The starting design is an antibody Fv modelled against the pre-rRNA-processing protein TSR2 homolog from Strongyloidea. None of these binders has been made or assayed; every structure and binding effect is a prediction.

Target: MASETVYPQEWKQVVDRVIVSWSGYQLGVDFSSGGPETLAKDEWFKEVVAEYIFTARGLKAEDLEDWLNNVLYTEFNLILEDDSVYPTAVFFLEALGYV

Starting design: VH: DVQLQESGPSLVKPSQTLSLTCSVTGDSVAIGQWSWIRKFPGNRLEYMGYVNNSGSTGYNPSLKSRISITRDTSKNQYYLDLNSVTTEDTATYYCANLSFSYWGQGTLVTVSA VL: DIVLTQSPATLSVTPGNSVSLSCRASQSVKHNVHWYQQKSHESPRLLIKFTQFRASGIPSRFSGSGSGTDFTLSINSVETEDFGMYFCQQIDKKPPTFGGGTKLEIK

Predicted complex (target, then binder):
Amino acid sequence: MASETVYPQEWKQVVDRVIVSWSGYQLGVDFSSGGPETLAKDEWFKEVVAEYIFTARGLKAEDLEDWLNNVLYTEFNLILEDDSVYPTAVFFLEALGYV
Amino acid sequence: DVQLQESGPSLVKPSQTLSLTCSVTGDSVAIGQWSWIRKFPGNRLEYMGYVNNSGSTGYNPSLKSRISITRDTSKNQYYLDLNSVTTEDTATYYCANLSFSYWGQGTLVTVSA
Amino acid sequence: DIVLTQSPATLSVTPGNSVSLSCRASQSVKHNVHWYQQKSHESPRLLIKFTQFRASGIPSRFSGSGSGTDFTLSINSVETEDFGMYFCQQIDKKPPTFGGGTKLEIK
């Protein structure tokens, strides 16, 4: 568990809102696609997305897309076929610019 | 409280088939991906393969002609069959879940005449 | 297959001191490295996921860093329960592969 954050709370709030609005991802959480610990993994996912994006230097949307797909697959057994991962990665990176 | 436990013989003769069972509690083998990994004497770990929620498998190419991983969702178990074993297959065999966050305790299988 | 080379093979440390363990990949694995601890007669214990993120219940003295081909596990202020084997694993390319391990032992 992360006991301290290297990012501002307003950034975490942005990340949480984007993830909560992410219908394909939320469907996976609703169906417990990550197993019995899916809810704990959901909280973990929000924390690590916030930290990864905030601390990675020179992160491009394609790199973030690849990272998101790998985490979604390995932790949540989730492959999003709705083409939403790339636009979500773009949105995260654009939103980071206003923090 | 997810638990995985390996079971099967501890001694297998060369040329026979090594058969192991992974029993899962606290999660369903019908969901996600379930793996076998082995550890040789000398601490070398090798990923062997998986079975997923559709029953599809993926195997390490080094084992592809000899390995079969199957599951029985009614018993909440999945299985390893490794054909035509030699003494080089002596290892501790582990089952593990998709994220590698839960592992069985491991079972040592010795292949010896 | 992607080869992971861990160094040193053995690392002797006095408890209270800090150490770094190296894992080098034969080609880029991006940020897709996990780290495990394994003590004698136990199964591997997942420490670090995706290069830098501690698994549940792992003390904050463990941290991970790196990207591409060079990865590091750091243990700040080693405790006596930390001695044992440490393995890196890449999950970027199939099949997943493991490093040869680093043995952490008391000096």

Residues are numbered sequentially along each chain, not by an antibody scheme.

The light chain lies against the target's helices. Light-chain Phe50 and Phe53, both in CDR-L2, cover a largely hydrophobic patch: the first meets target Trp44, Asn70, Val71 and Glu75, the second target Val48, Glu51, Tyr52 and Trp67. Light-chain framework Lys49 rests against target Trp44 and forms a salt bridge with Glu75. In CDR-L1, light-chain Lys30 pairs with target Asp66, while His31 and Asn32 hydrogen-bond to target Tyr52 and Asn70, respectively.

Heavy-chain Val2 and Asp27 sit against Pro36 in a target loop, and heavy-chain Tyr102 hydrogen-bonds to Glu37 of the same loop. Heavy-chain Gln33 hydrogen-bonds to target Tyr73, and heavy-chain Leu98 nestles against target Tyr73, Thr74 and Asn77. This is the first working design.

## Variant 1: light-chain F53S

Relative to the working design, light-chain F53S makes the predicted interaction with the target much weaker. The CDR-L2 phenyl ring spans target Val48, Glu51, Tyr52 and Trp67, and with serine in its place the Fv has no reliable placement. A small polar side chain presumably cannot cover this greasy surface. Phenylalanine stays.

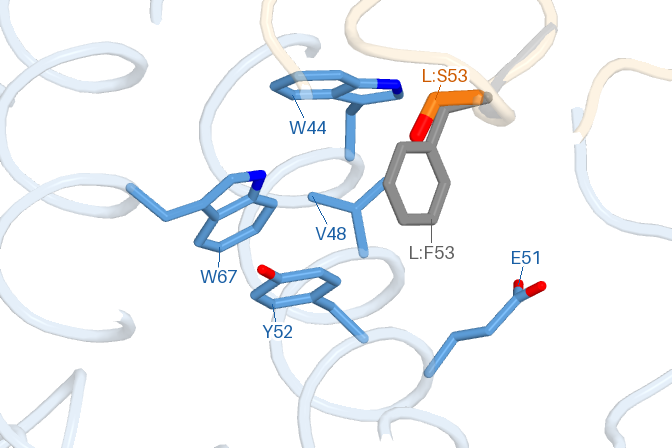
Light-chain F53S laid onto the earlier design's pose, with the old side chain gray, the new one orange, and target Trp44, Val48, Glu51, Tyr52 and Trp67 blue. In every panel, a dashed line is a polar contact in that particular model; the discussion ignores those that don't recur across predictions.

## Variant 2: light-chain D92Y

Light-chain D92Y is expected to leave the Fv binding more tightly. The aspartate, in CDR-L3, has no lasting contact with the target. The tyrosine brushes target Asp66 and Asn70, and the backbone of neighbouring light-chain Ile91 gains a hydrogen bond to that asparagine. The benefit may come from this bond and from removing a negative charge near target Asp66. D92Y joins the working design.

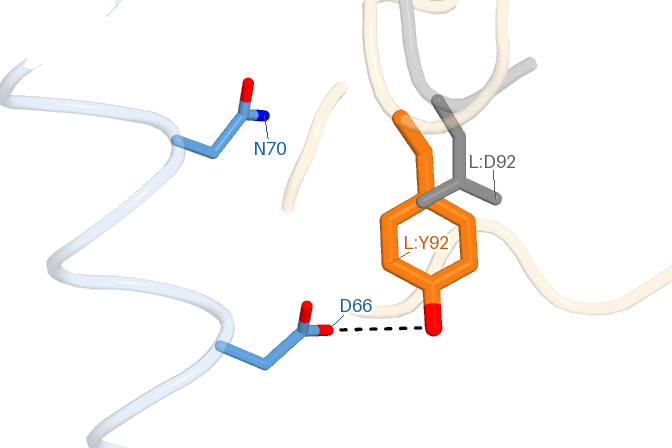
Light-chain D92Y beside target Asp66 and Asn70.

## Variant 3: heavy-chain I31L, light-chain H31L

Flagging heavy-chain I31L with light-chain H31L: predicted to be far looser than the working design. Heavy-chain Ile31, in CDR-H1, only grazes target Ser32, whereas light-chain His31 lies against target Tyr52 and hydrogen-bonds to it. The variant yields no trustworthy complex. Leucine cannot make the histidine's side-chain bond, which makes H31L the likelier cause, but the changes are not separated. Neither is kept.

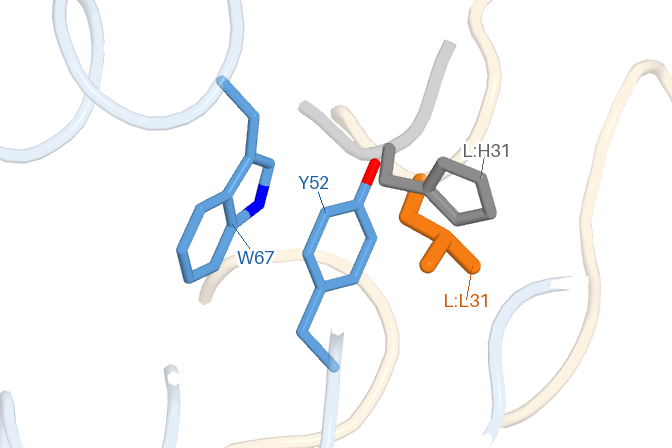
Light-chain H31L with target Tyr52 and Trp67.

## Variant 4: heavy-chain Y102F, light-chain Y92L

With heavy-chain Y102F and light-chain Y92L, modelled binding weakens. In CDR-H3, phenylalanine still rests on target Glu37 but lacks the hydroxyl needed to hydrogen-bond to it. Light-chain Leu92 gives up the tyrosine's faint contact with target Asp66 and Asn70, and the backbone bond from light-chain Ile91 to target Asn70 disappears. Either change could account for the decline. Both tyrosines stay.

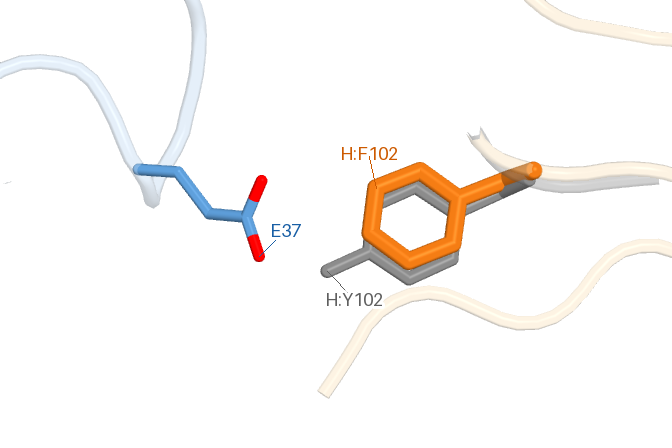
Heavy-chain Y102F next to target Glu37.

## Variant 5: heavy-chain Y102D

Compared with the working design, heavy-chain Y102D makes the computed interaction weaker. Tyrosine offers target Glu37 both a ring to lie against and a hydrogen bond; aspartate holds no steady contact. It is shorter, and its charge would tend to repel the glutamate. This variant and the previous one are both consistent with a preference for a hydrogen-bond donor here. The change is dropped.

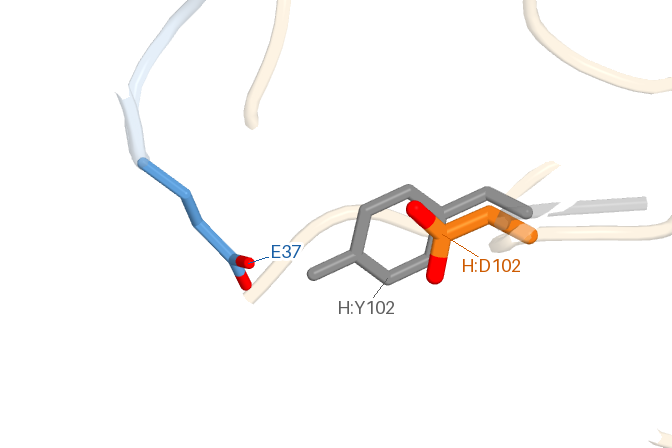
Heavy-chain Y102D next to target Glu37.

## Variant 6: light-chain I91T

Light-chain I91T is predicted to leave the Fv binding far less tightly. This CDR-L3 isoleucine bonds to target Asn70 through its backbone, and the threonine variant cannot be placed with confidence. Threonine has the same backbone groups, so that contact alone does not explain the loss. Perhaps the larger hydrophobic side chain holds the loop in position. Isoleucine stays.

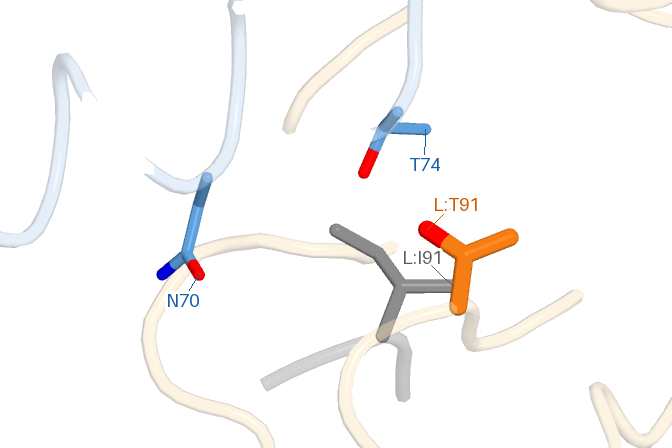
Light-chain I91T with target Asn70 and Thr74.

## Variant 7: light-chain I91T and K94V

Flagging light-chain I91T with K94V, both in CDR-L3: computed to be much looser than the working design. Light-chain Thr91 merely skims target Asn70, without the backbone bond, and Val94 loses the lysine's glancing contact with target Tyr73. Light-chain Phe50 also comes away from target Glu75. I91T is already very damaging alone, so the valine's share is unclear. Both changes are set aside.

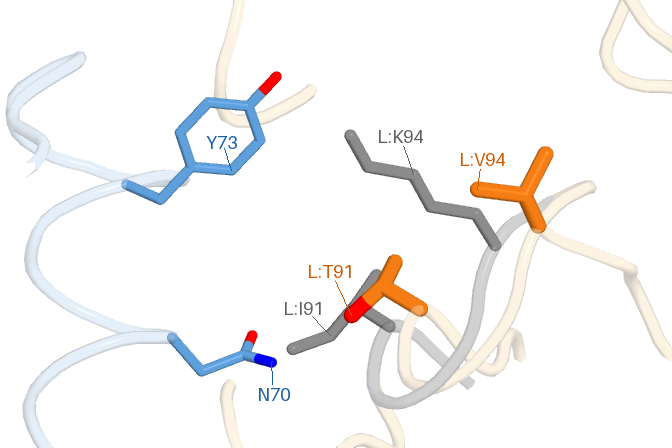
Light-chain I91T and K94V with target Asn70 and Tyr73.

## Variant 8: light-chain N32D

With light-chain N32D, predicted binding weakens. Both residues hydrogen-bond to target Asn70 from CDR-L1, so the contacts do not show why. One possibility is that a carboxylate costs more to bury than a neutral amide, particularly against such an acidic target face. Asparagine stays.

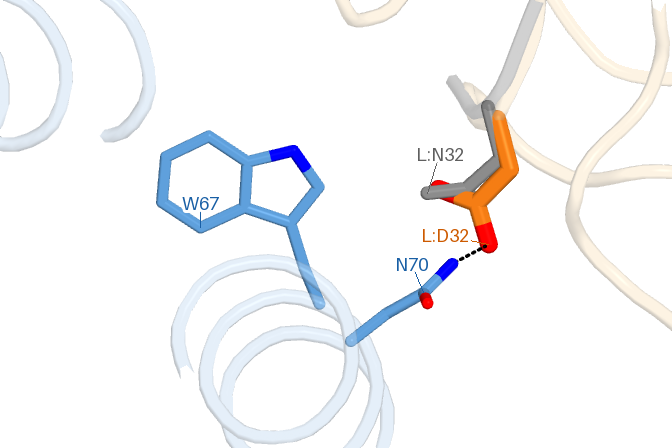
Light-chain N32D near target Trp67 and Asn70.

## Variant 9: light-chain F53G

Against the working design, light-chain F53G makes the modelled interaction much weaker. In the working design, this CDR-L2 ring sits on target Val48 and Glu51. Glycine removes the side chain altogether, and no dependable binding arrangement emerges. As with serine, lost hydrophobic coverage is a plausible cause, perhaps compounded by a more flexible loop. The change is discarded.

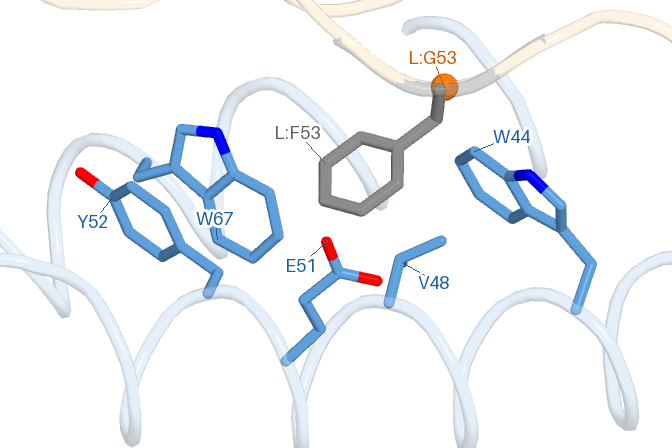
Light-chain F53G laid onto the earlier design's pose, with target Trp44, Val48, Glu51, Tyr52 and Trp67.

## Variant 10: heavy-chain S99E, light-chain K49R

Heavy-chain S99E and light-chain K49R are expected to leave the Fv binding far less tightly. Heavy-chain Ser99, in CDR-H3, lightly touches target Lys41, Thr74 and Glu75, while light-chain Lys49 lies on target Trp44 and pairs with that same glutamate. The variant's position on the target is uncertain. The new glutamate may crowd or repel target Glu75, and arginine, although still positive, may fit poorly in the lysine's space. Their effects cannot be told apart, and neither is kept.

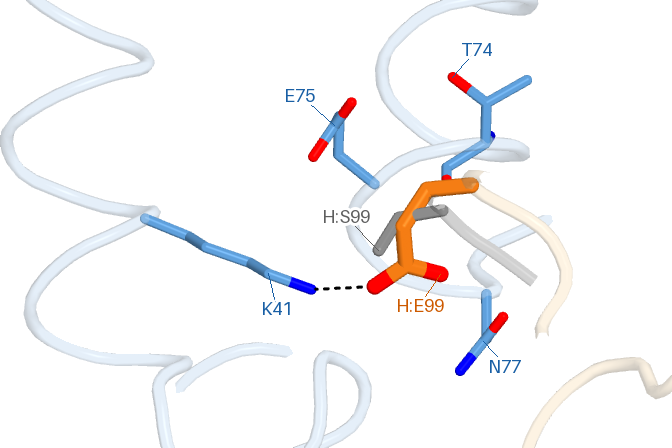
Heavy-chain S99E among target Lys41, Thr74, Glu75 and Asn77.

## Variant 11: light-chain F53Y

Flagging light-chain F53Y: far looser than the working design in the prediction. Tyrosine retains the ring that meets target Val48 and Glu51, yet the Fv finds no convincing placement. The added hydroxyl may lack room or a bonding partner. Taken with serine and glycine, this suggests that the site needs both the size and the nonpolar character of phenylalanine, which stays.

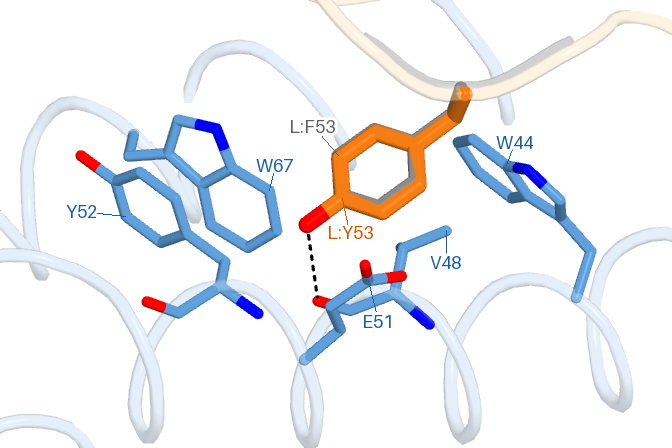
Light-chain F53Y with target Trp44, Val48, Glu51, Tyr52 and Trp67.

## Variant 12: heavy-chain Y50L and S99T

With heavy-chain Y50L and S99T, computed binding weakens sharply. Heavy-chain Tyr50, in CDR-H2, has no persistent target contact, and Ser99 just reaches target Lys41, Thr74 and Glu75. There is no reliable complex to inspect. Threonine's extra methyl might crowd a tight spot, or leucine might remove internal support for the binding loops. Both replacements of heavy-chain Ser99 come with another change, so a need for serine is unproven. The working design is unchanged.

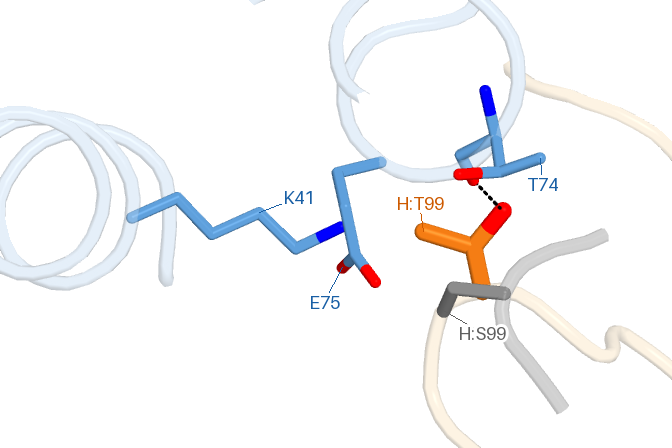
Heavy-chain S99T near target Lys41, Thr74 and Glu75.

## Variant 13: light-chain K94F

Relative to the working design, light-chain K94F makes the predicted interaction much weaker. The CDR-L3 lysine only brushes target Tyr73, and phenylalanine makes no lasting contact. So small a difference hardly explains so large a drop; losing a positive charge near an acidic target may contribute. Lysine stays.

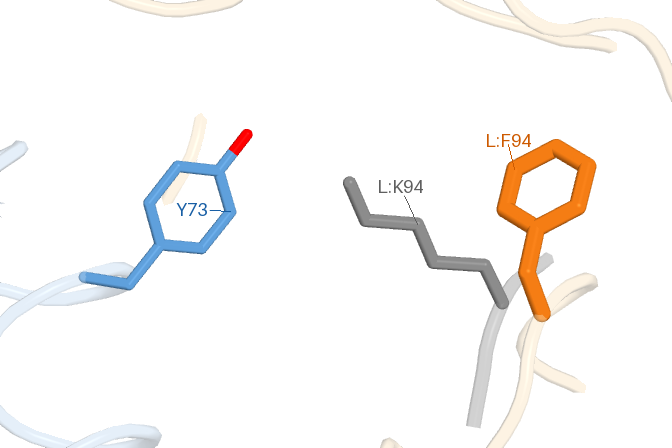
Light-chain K94F beside target Tyr73.

## Variant 14: heavy-chain Q33E

Heavy-chain Q33E is predicted to leave the Fv binding far more tightly. In CDR-H1, glutamate keeps the glutamine's hydrogen bond to target Tyr73 and now also presses against that residue. Light-chain Lys94 gains both a hydrogen bond and close packing with the same tyrosine. A carboxylate is a good acceptor for a phenolic hydroxyl, and it may also draw the lysine into place, so that the two chains hold target Tyr73 together. Q33E is carried forward alongside light-chain D92Y.

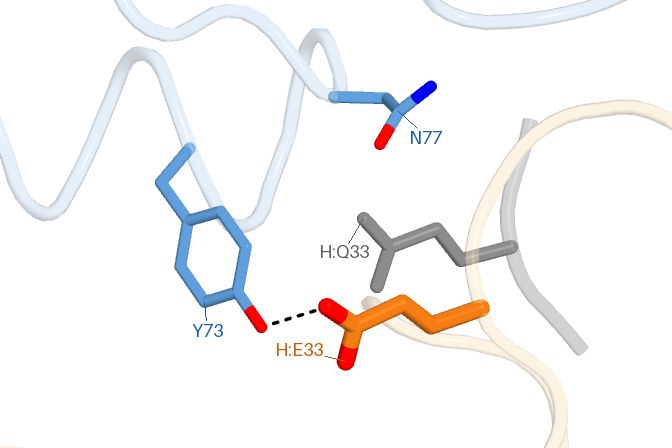
Heavy-chain Q33E with target Tyr73 and Asn77.

## Variant 15: heavy-chain G32Q and S101D

Flagging heavy-chain G32Q with S101D: modelled as tighter than the working design. The CDR-H1 glycine only grazes target Asn77, whereas glutamine hydrogen-bonds to the backbone of target Ser33. The heavy-chain Ile31 backbone and heavy-chain Asn53 gain hydrogen bonds to target Asn77, and heavy-chain Ser99 settles against target Glu75.

There are apparent costs. In CDR-H3, heavy-chain Ser101 has no steady target contact, and its replacement puts a negative charge near target Glu75. Light-chain Lys49 also loses its packing against target Trp44. The new hydrogen bonds plausibly outweigh these costs, though neither change can be credited alone. Both are kept.

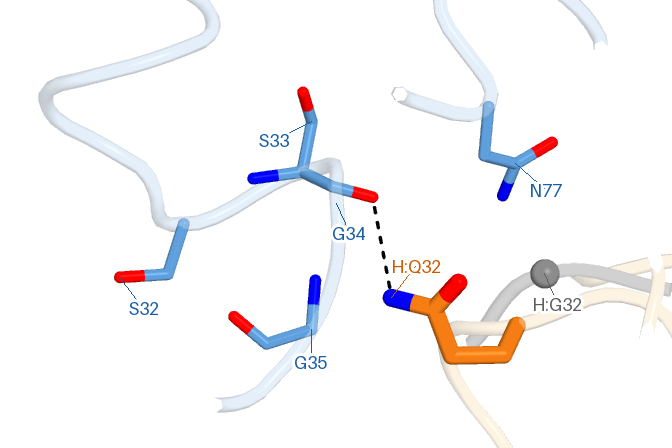
Heavy-chain G32Q with target Ser32, Ser33, Gly34, Gly35 and Asn77.

## The final design

The best design carries light-chain D92Y and heavy-chain G32Q, Q33E and S101D, and is predicted to bind far better than the start.

Final design: VH: DVQLQESGPSLVKPSQTLSLTCSVTGDSVAIQEWSWIRKFPGNRLEYMGYVNNSGSTGYNPSLKSRISITRDTSKNQYYLDLNSVTTEDTATYYCANLSFDYWGQGTLVTVSA VL: DIVLTQSPATLSVTPGNSVSLSCRASQSVKHNVHWYQQKSHESPRLLIKFTQFRASGIPSRFSGSGSGTDFTLSINSVETEDFGMYFCQQIYKKPPTFGGGTKLEIK

In this complex, light-chain Tyr92 lies against target Asp66 and hydrogen-bonds to it, and light-chain Lys30 pairs with target Asp63. Light-chain His31 also makes a backbone hydrogen bond with target Trp67, while heavy-chain Asp1 sits near the like-charged target Glu37.

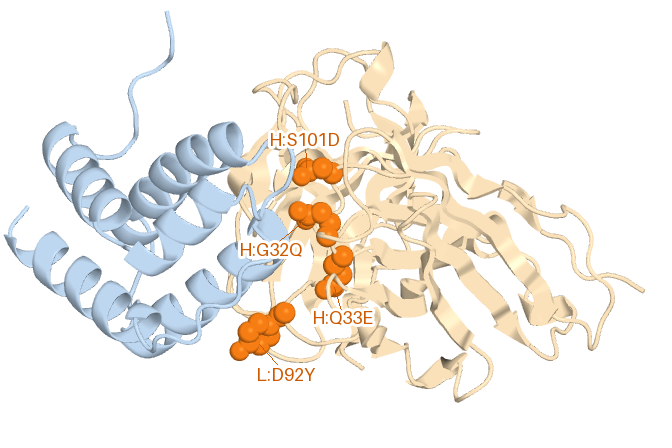
The whole final complex, with the target pale blue, the binder pale orange, and side chains that differ from the start as orange spheres.

## What this target wants

The predictions favor nonpolar rings over the target's helical patch. Light-chain position 53 needs phenylalanine among the residues tried, with serine, glycine and even tyrosine faring far worse. Light-chain Phe50 and heavy-chain Leu98 also pack broadly, although no variant tests them. Around target Asn70 and Asp66, the preferred light-chain residues are a neutral amide at 32, isoleucine at 91 and tyrosine at 92.

Target Tyr73 is best served by heavy-chain Glu33 together with light-chain Lys94, and target Glu37 by the ring and hydroxyl of heavy-chain Tyr102. Paired changes give less direct support for heavy-chain Gln32 with Asp101, and for retaining heavy-chain Ser99 and light-chain His31 and Lys49.

Negative charge has to be judged site by site on this acidic surface. The predictions favor it at heavy-chain 33, where it has a hydrogen-bond donor to meet, and tolerate it at heavy-chain 101 alongside Gln32. They argue against aspartate at light-chain 32 and 92 and at heavy-chain 102.